The surface covered by the binder was a largely hydrophobic patch, formed by neighboring helices and a stretch near the N-terminus, with charged side chains around its rim. It belonged to a polymerase beta nucleotidyltransferase domain-containing protein from Dethiobacter, and the binder was a helical miniprotein of 78 residues. All structures and binding effects described here were computed, so however plausible they seem, none has been measured.

Target sequence: MERMDHQANIMEIMAEAVRFGCRKEQLAEEQFLKKLLTGDVNAHSRLRYALAKGISRYLGSMDDNLESVYVYGSTMNDNAGFSSDIDLIVKVKSKNGKTRRAFEILDSFLRISYKILLADDELPIKCMLDVQLVDQRDIEQKINYGSVISSHNIVPVKVWSRETATVPA

Starting binder: MSEDIKIFARLLNLIMEAFFNGDGGDDDDEDIKEIIEEAKESIEKLKKEAEKDSGNSSIFKEVAEVLTDVLKYIEEKD

Predicted complex (target, then binder):
């Protein structure tokens, strides 16, 4: 069957993200959650960065189509709020419907997990992930979001890669 | 971590395994059918919990809808 790590990762994605935020902000969990509830942009940006990394590891262990994941936008600029998307550029072998559907499922997971974490099911969160798929052709020809990966202005940050998933940091 | 997110995470993981492993070997087809039936039973329980006008009814409805949509997609591939 699949590795025990990917099963543990989906159950731990939000918890690991909260722990990451607590470490980066040097706060106990209760204090970090309070900052999230007040809309603190550093807390939300830390959480979202870790969420992007967690879902990338999870999906990358299941979907051979994934090659790398980059984050940009408000998450990387420490300016994410309650309703900010997590902006992803995802390098894939093929732009196929199965990978797109998998990210839609994970988007729903993140929305629901976020509402549970904050104990507020009234939050008007419609979409957590803004996913742009790119293939090698897009990157080589610098078309669509393939041009954004090398942008000096946007400067996306790679948070997961299949090539580095087997190498200790 | 609340029990609600653990239940959701477990069901989602089972469905994702079925979603990606449905292309696999012959023995996986029987395991996938069992996973689908377990998910359907859990979805019915979630629908009943959502009817109980509780503080969690909105979340249970959303979870049931997401899981139902994903199961329909998987079953259409079969």
């Amino acid at each position: 069957m699949e590795r025990m790590d990917h099963q543990a990762n989906i159950m731990e994605i939000m918890a690991e993200a909260v722990r990451f935020g607590c470490r980066k902000e040097q706060l106990a969990e209760e204090q970090f959650l309070k900052k999230l509830l007040t809309g603190d942009v550093n807390a939300h940006s830390r959480l979202r960065y870790a969420l992007a990394k967690g879902i990338s590891r999870y999906l990358g262990s299941m979907d051979d189509n994934l090659e790398s994941v980059y984050v940009y936008g408000s998450t990387m600029n420490d300016n994410a709020g309650f309703s900010s998307d997590i902006d992803l550029i995802v390098k894939v072998k093929s732009k196929n419907g199965k990978t797109r559907r998998a990210f839609e499922i994970l988007d729903s997971f993140l929305r629901i997990s976020y509402k549970i974490l904050l104990a507020d099911d009234e939050l008007p969160i419609k979409c957590m992930l803004d996913v742009q798929l790119v293939d090698q052709r897009d990157i080589e020809q610098k078309i669509n979001y393939g041009s954004v990966i090398s942008s000096h202005n946007i400067v996306p940050v790679k948070v997961w890669s299949r090539e580095t998933a087997t190498v200790p940091a | 971590m609340s029990e609600d997110i653990k239940i959701f995470a477990r069901l989602l993981n089972l469905i994702m395994e079925a979603f990606f492993n449905g292309d696999g070997g012959d023995d996986d087809d029987e395991d996938i059918k069992e996973i689908i039936e377990e998910a359907k039973e859990s979805i019915e329980k979630l629908k009943k919990e959502a009817e109980k006008d509780s503080g969690n009814s909105s979340i249970f409805k959303e979870v049931a809808e997401v899981l139902t949509d994903v199961l329909k997609y998987i079953e259409e591939k079969d």

In the starting model, the binder's first helix laid Phe8, Leu12, Met16, Phe19 and Phe20 along the patch, which included the target's Ile10, Tyr58, Met62, Ala102, Ile105 and Phe109. The binder's third helix ran alongside, reaching the target's Arg101, Ile105, Ile112 and Ile116. Each variant was compared with the reference, meaning the best design up to that point, which at first was the starting binder.

Carrying S58N, the binder was predicted to bind about as well as the reference. The binder's Ser58, in the third helix, rested against Asp121 in a target loop, and asparagine did the same. The neighboring binder residue Ile59 picked up a contact with the target's Lys115. Exchanging one small polar side chain for another apparently mattered little here, and the mutation was not kept.

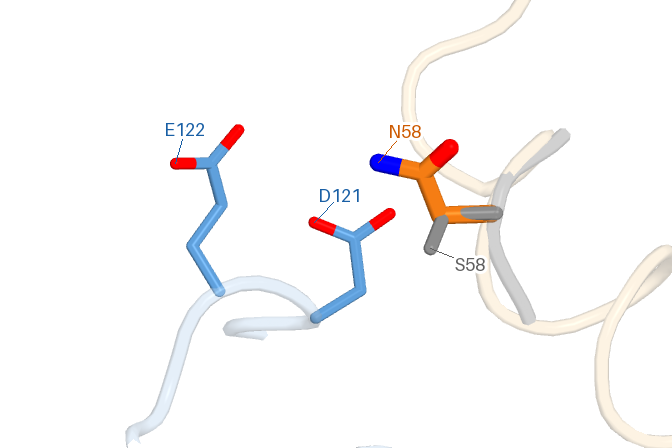
S58N near the target's Asp121 and Glu122, with the old side chain in gray, the new one in orange and target residues in blue. Here and below, any dashes link polar atoms that lie close in one sampled model; the discussion ignores those that don't recur across predictions.

E17W/E62K, when placed in the reference, shifted predicted binding unfavorably. The binder's Glu17, in the first helix, had touched the target's Met62, while its Glu62, in the third, had formed salt bridges with the target's Arg111 and Lys115. The variant could not be placed reliably on the target, so its contacts were unknown. A lysine facing positive charges could have been repelled, but the bulky tryptophan might equally have been responsible. Both mutations were dropped.

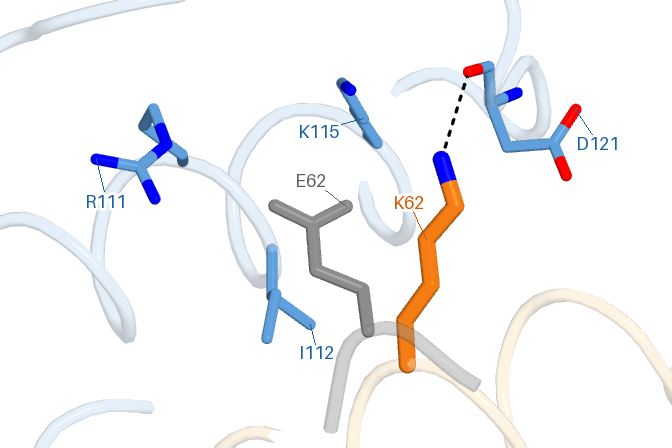
E62K with the target's Arg111, Ile112, Lys115 and Asp121.

The L12N/S58P variant gained a great deal of predicted affinity. The binder's Leu12 had made purely nonpolar contacts with the target's Ile10, Ile105 and Phe109. Asn12 stayed against Ile10 and Phe109 and added hydrogen bonds to the backbone of Ile10 and to the target's Tyr58. An amide can pay its way in oily surroundings when it finds such partners. The binder also shifted, bringing its Ile5 and Phe8 against the target's Met11, while its Pro58 held no persistent contact with the target. The new hydrogen bonds offered an attractive explanation, although this variant could not separate the two mutations. It became the reference.

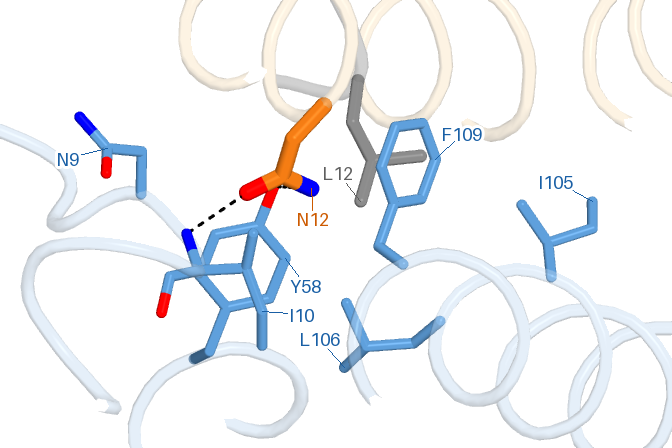
L12N among the target's Asn9, Ile10, Tyr58, Ile105, Leu106 and Phe109.

Adding Y73A to the binder was expected to make binding tighter. Tyr73, late in the binder's third helix, had leaned on the target's Arg101, which alanine hardly reached. Elsewhere, the binder's Glu17 gained a salt bridge with the target's Arg3, and its Glu62 lost the one with the target's Lys115. These exchanges did not clearly explain the gain, though removing a large ring may have let the helix settle more comfortably. Y73A joined L12N/S58P in the reference.

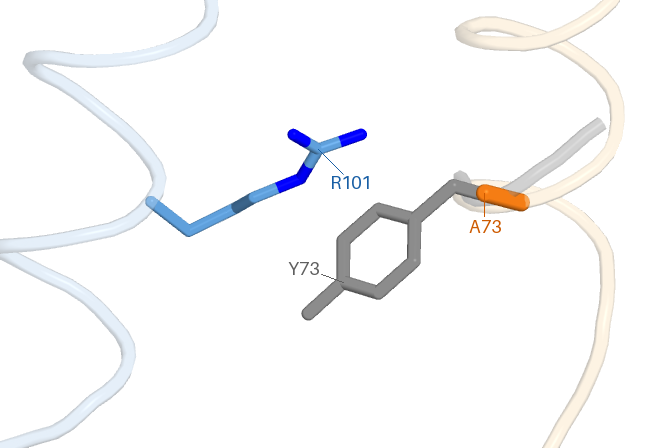
Y73A opposite the target's Arg101.

I5W/F19I was evaluated for its effect on binding, and the prediction was strongly unfavorable. Near the start of the binder's first helix, Trp5 touched the same target residues as Ile5 had, Met11 and Ile116. At the other end, the binder's Phe19 had spread across the target's Lys98, Arg101, Ala102 and Ile105, whereas isoleucine reached only Lys98 and Ile105. The lost coverage may have been costly, but so might the extra bulk of tryptophan. Neither mutation was retained.

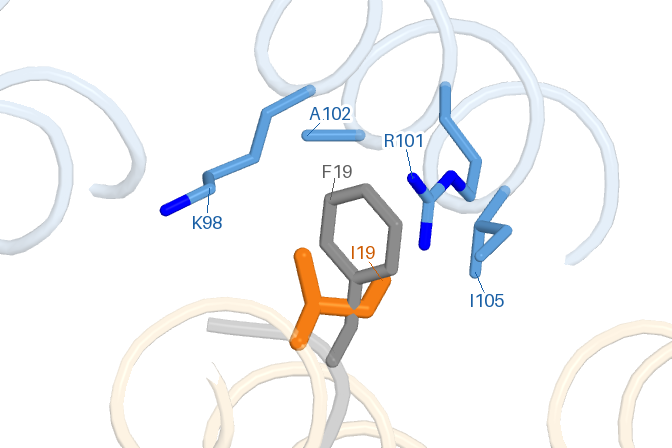
F19I with the target's Lys98, Arg101, Ala102 and Ile105.

Carrying N12E, the binder bound worse than the reference in the prediction. Glutamate still made hydrogen bonds to the target's Ile10 backbone and Tyr58, but nearby contacts slipped, including the binder's Ile5 with the target's Met11 and its Phe8 with the target's Ile10. Hydrogen bonds alone were evidently not enough. The longer side chain may have disturbed the fit, and a charge is costly to shield from water beside nonpolar residues. Asn12 stayed.

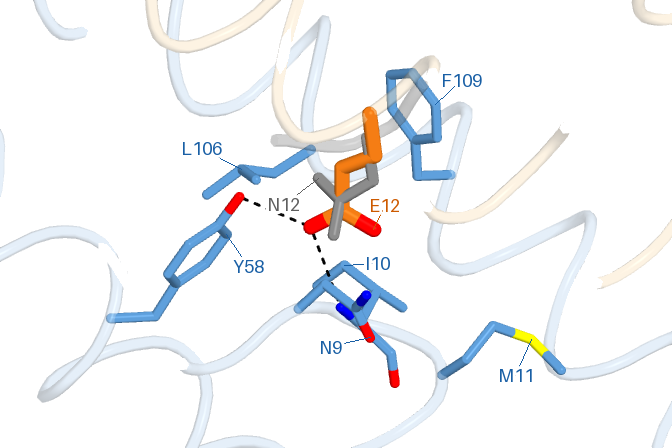
N12E among the target's Asn9, Ile10, Met11, Tyr58, Leu106 and Phe109.

M16V, when placed in the reference, shifted modelled binding sharply for the worse. The binder's Met16 sat in the middle of the patch, touching the target's Tyr58 and Met62 on one side and Ala102, Ile105 and Leu106 on the other. Valine kept only the Tyr58 and Met62 side. A long, flexible methionine can follow the shape of a hollow, and the short, branched replacement probably left that space unfilled. The reference kept Met16.

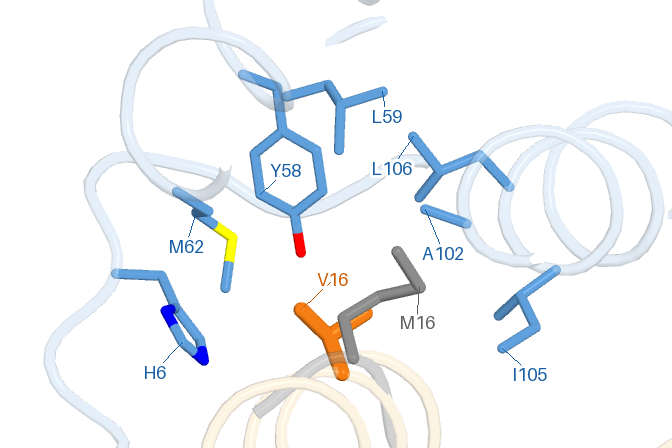
M16V with the target's His6, Tyr58, Leu59, Met62, Ala102, Ile105 and Leu106.

The N13E variant kept roughly the same predicted affinity. The binder's Asn13 had touched the target's Asn9 and formed a hydrogen bond with its Tyr58, and glutamate bonded to Asn9 instead. The binder's Asn12 also lost its bond to Tyr58, and its Glu17 lost the salt bridge to the target's Arg3. This polar network seemed able to rearrange at little net cost. With no gain, the mutation was set aside.

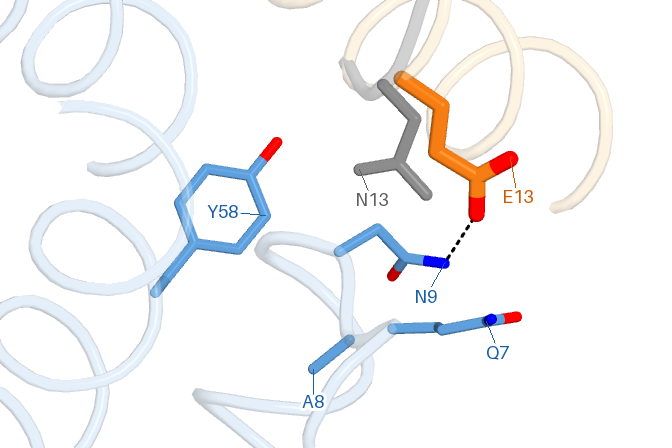
N13E near the target's Gln7, Ala8, Asn9 and Tyr58.

Adding F20E to the binder was expected to make little difference to binding. Phe20, at the end of the binder's first helix, had touched the target's Leu59, Met62, Asp63, Lys98 and Ala102. Glutamate kept the contacts with Met62 and Asp63 and a backbone hydrogen bond to Lys98, but it brought its negative charge close to that of Asp63. The contacts did not explain why this was tolerated, and they showed that a residue with many neighbors need not be essential. The reference was unchanged.

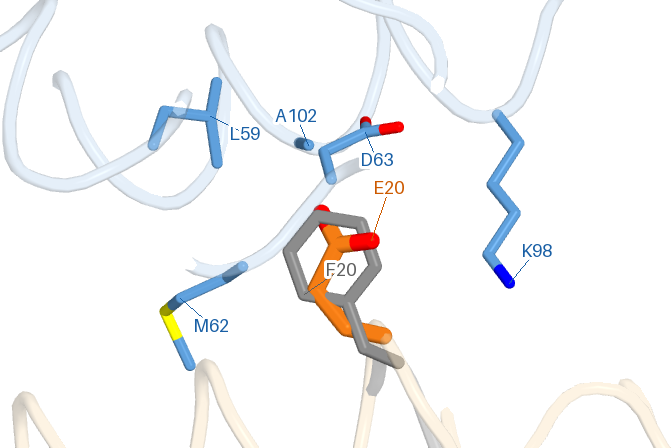
F20E with the target's Leu59, Met62, Asp63, Lys98 and Ala102.

N13Q/M16H was evaluated next, and its predicted effect on binding was very unfavorable. No dependable bound arrangement emerged, so neither new side chain could be assigned contacts. Glutamine lengthened the binder's Asn13 beside the target's Asn9 and Tyr58, while histidine put a rigid, polar ring where the binder's Met16 had filled a nonpolar site. Given the results for N13E and M16V, histidine was the likelier cause, although it was not tested alone. The pair was discarded.

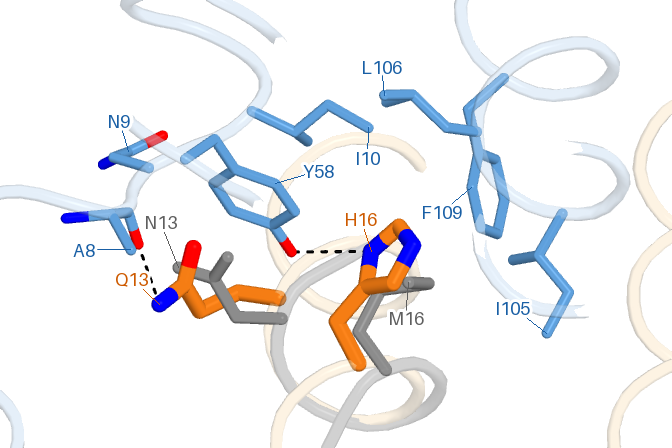
N13Q/M16H with the target's Ala8, Asn9, Ile10, Tyr58, Ile105, Leu106 and Phe109.

Carrying N12I, the binder was predicted to bind far worse than the reference. Isoleucine touched the target's Ile10, Ile105 and Phe109, as the original leucine had, but could make none of the side-chain hydrogen bonds of asparagine. The binder moved, and its Phe8 came away from the target's Ile10 and Met11. Because only position 12 changed, this variant showed that Asn12 mattered in its own right, probably by holding the first helix in register. It was retained.

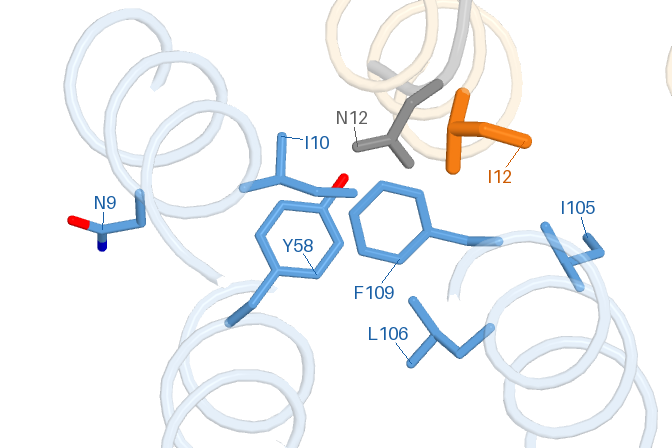
N12I among the target's Asn9, Ile10, Tyr58, Ile105, Leu106 and Phe109.

N12L/E17G, when placed in the reference, caused a large unfavorable shift in computed binding. The restored leucine touched the target's Ile10, Tyr58, Leu106 and Phe109 without hydrogen bonding. Glycine at binder position 17 gave up the salt bridge to the target's Arg3 and only grazed its Met62. The result agreed with a preference for Asn12, but glycine also tends to destabilize helices and may have shared the blame. Neither mutation went forward.

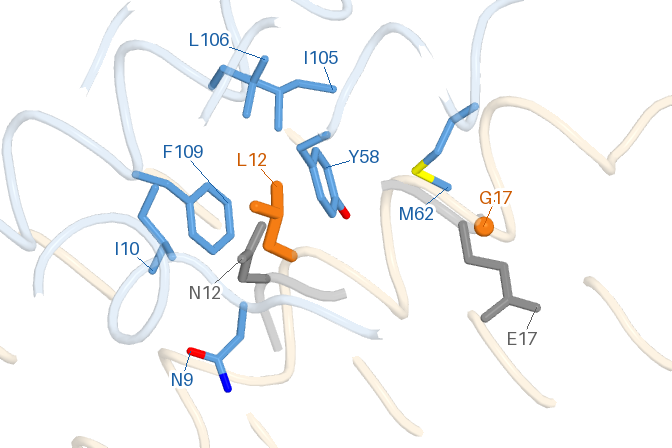
N12L/E17G with the target's Asn9, Ile10, Tyr58, Met62, Ile105, Leu106 and Phe109.

The I15A/F19A variant lost much of its predicted affinity. The binder's Ile15 had rested on the target's Phe109, and Phe19, one helical turn away, had covered the target's Lys98, Arg101, Ala102 and Ile105. With both cut back to methyl groups, the model gave no trustworthy placement of the binder. Too much nonpolar surface had probably been removed, though the share of each mutation was unknown. Both original residues were kept.

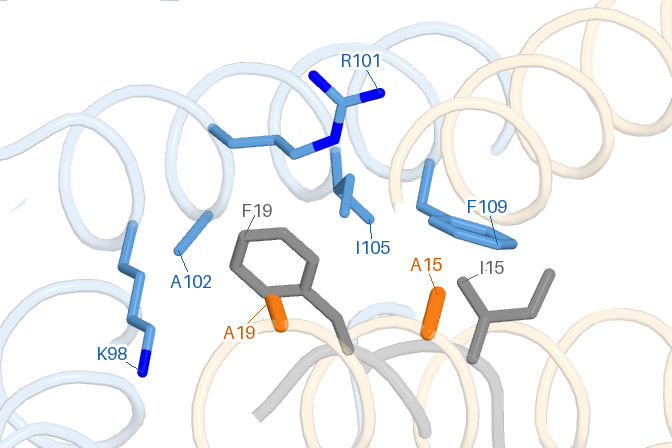
I15A/F19A with the target's Lys98, Arg101, Ala102, Ile105 and Phe109.

Adding D23W to the binder was expected to leave binding about the same. Asp23, in the loop after the binder's first helix, had formed a salt bridge with the target's Lys98. Tryptophan lay against Lys98 and the target's Arg101 instead. The long stems of lysine and arginine can support an aromatic ring, which may have offset the lost charge pair. The mutation was not adopted.

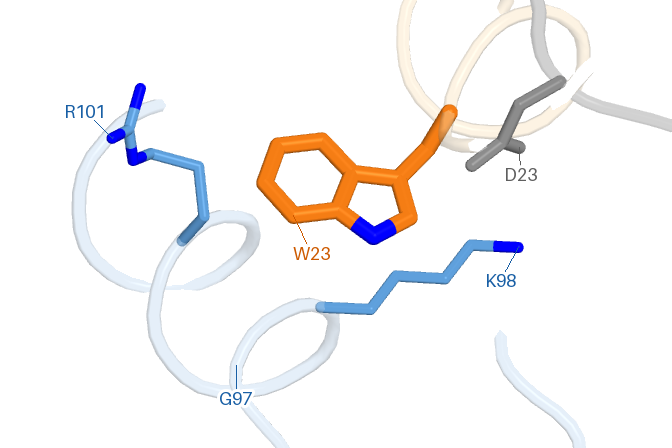
D23W near the target's Gly97, Lys98 and Arg101.

F60K was assessed for its effect on binding, and the predicted outcome was markedly unfavorable. Phe60, in the binder's third helix, had sat against the target's Ile116, whereas lysine found no lasting partner on the target. A restored salt bridge between the binder's Glu62 and the target's Lys115 did not make up the loss. The ring probably served as a nonpolar cover for Ile116 and may also have supported the binder's own core. Phe60 remained.

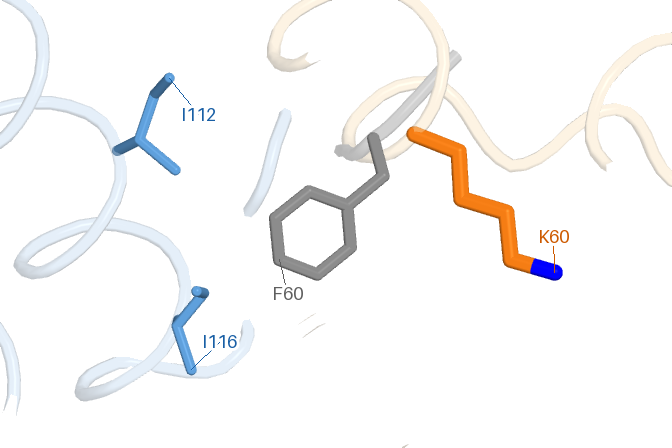
F60K with the target's Ile112 and Ile116.

Carrying L11W, the binder bound much worse than the reference in the calculation. Both leucine and tryptophan at this first-helix position only brushed the target's Phe109, so direct contact explained little. Farther away, the binder's Ile5 left the target's Met11, and its Ile59 left the target's Lys115. The large ring may have crowded the space between the binder's helices and distorted the binding face. The mutation was dropped.

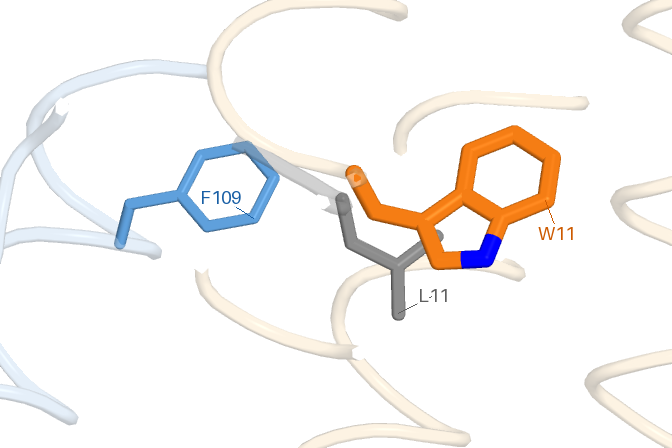
L11W near the target's Phe109.

V70I, when placed in the reference, shifted predicted binding favorably. The binder's Val70, in the third helix, had touched the target's Ile105, and isoleucine kept that partner. No new contact accounted for the gain, but the extra carbon plausibly gave a snugger fit while preserving the branched, nonpolar character of the side chain. This variant became the reference.

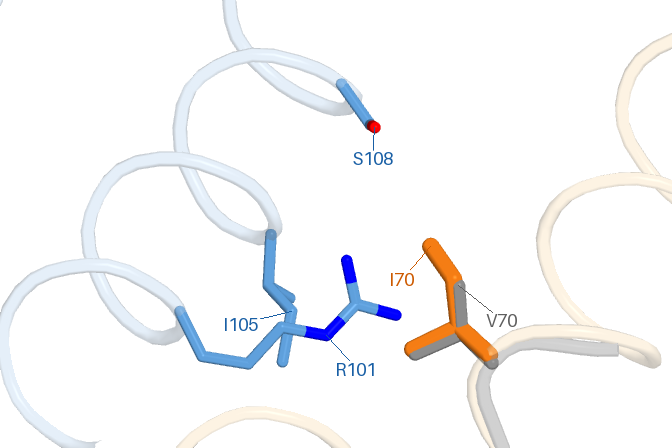
V70I with the target's Arg101, Ile105 and Ser108.

The best design overall carried L12N/S58P/V70I/Y73A. It was predicted to bind far better than the starting binder, and its interface was modelled with confidence.

Final binder: MSEDIKIFARLNNLIMEAFFNGDGGDDDDEDIKEIIEEAKESIEKLKKEAEKDSGNSPIFKEVAEVLTDILKAIEEKD

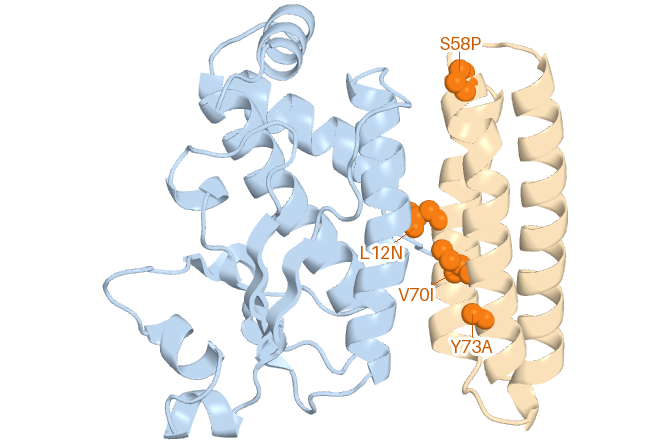
The whole final complex, with the target in pale blue, the binder in pale orange and the side chains that differ from the start as orange spheres.

Taken together, the predictions favored a nonpolar binding face with a precisely placed polar residue. At binder position 12 they preferred asparagine, small, neutral and able to bond to the target's Ile10 backbone and Tyr58, over a charged or purely hydrophobic side chain. Position 16 called for the reach of methionine between the target's Tyr58 and Leu106. Phe60 suited the target's Ile116, and isoleucine at position 70 suited its Ile105. Keeping Ile15 and Phe19 was also favored, although they were changed only in double mutants, and Pro58 was carried along without a test of its own.

Binder positions 13, 20 and 23 each tolerated a quite different side chain with no predicted gain, and position 73 did better with alanine than with tyrosine. The predictions argued against shortening Met16, replacing Phe60 with a charged residue, or adding bulk at Leu11, even though that residue scarcely met the target.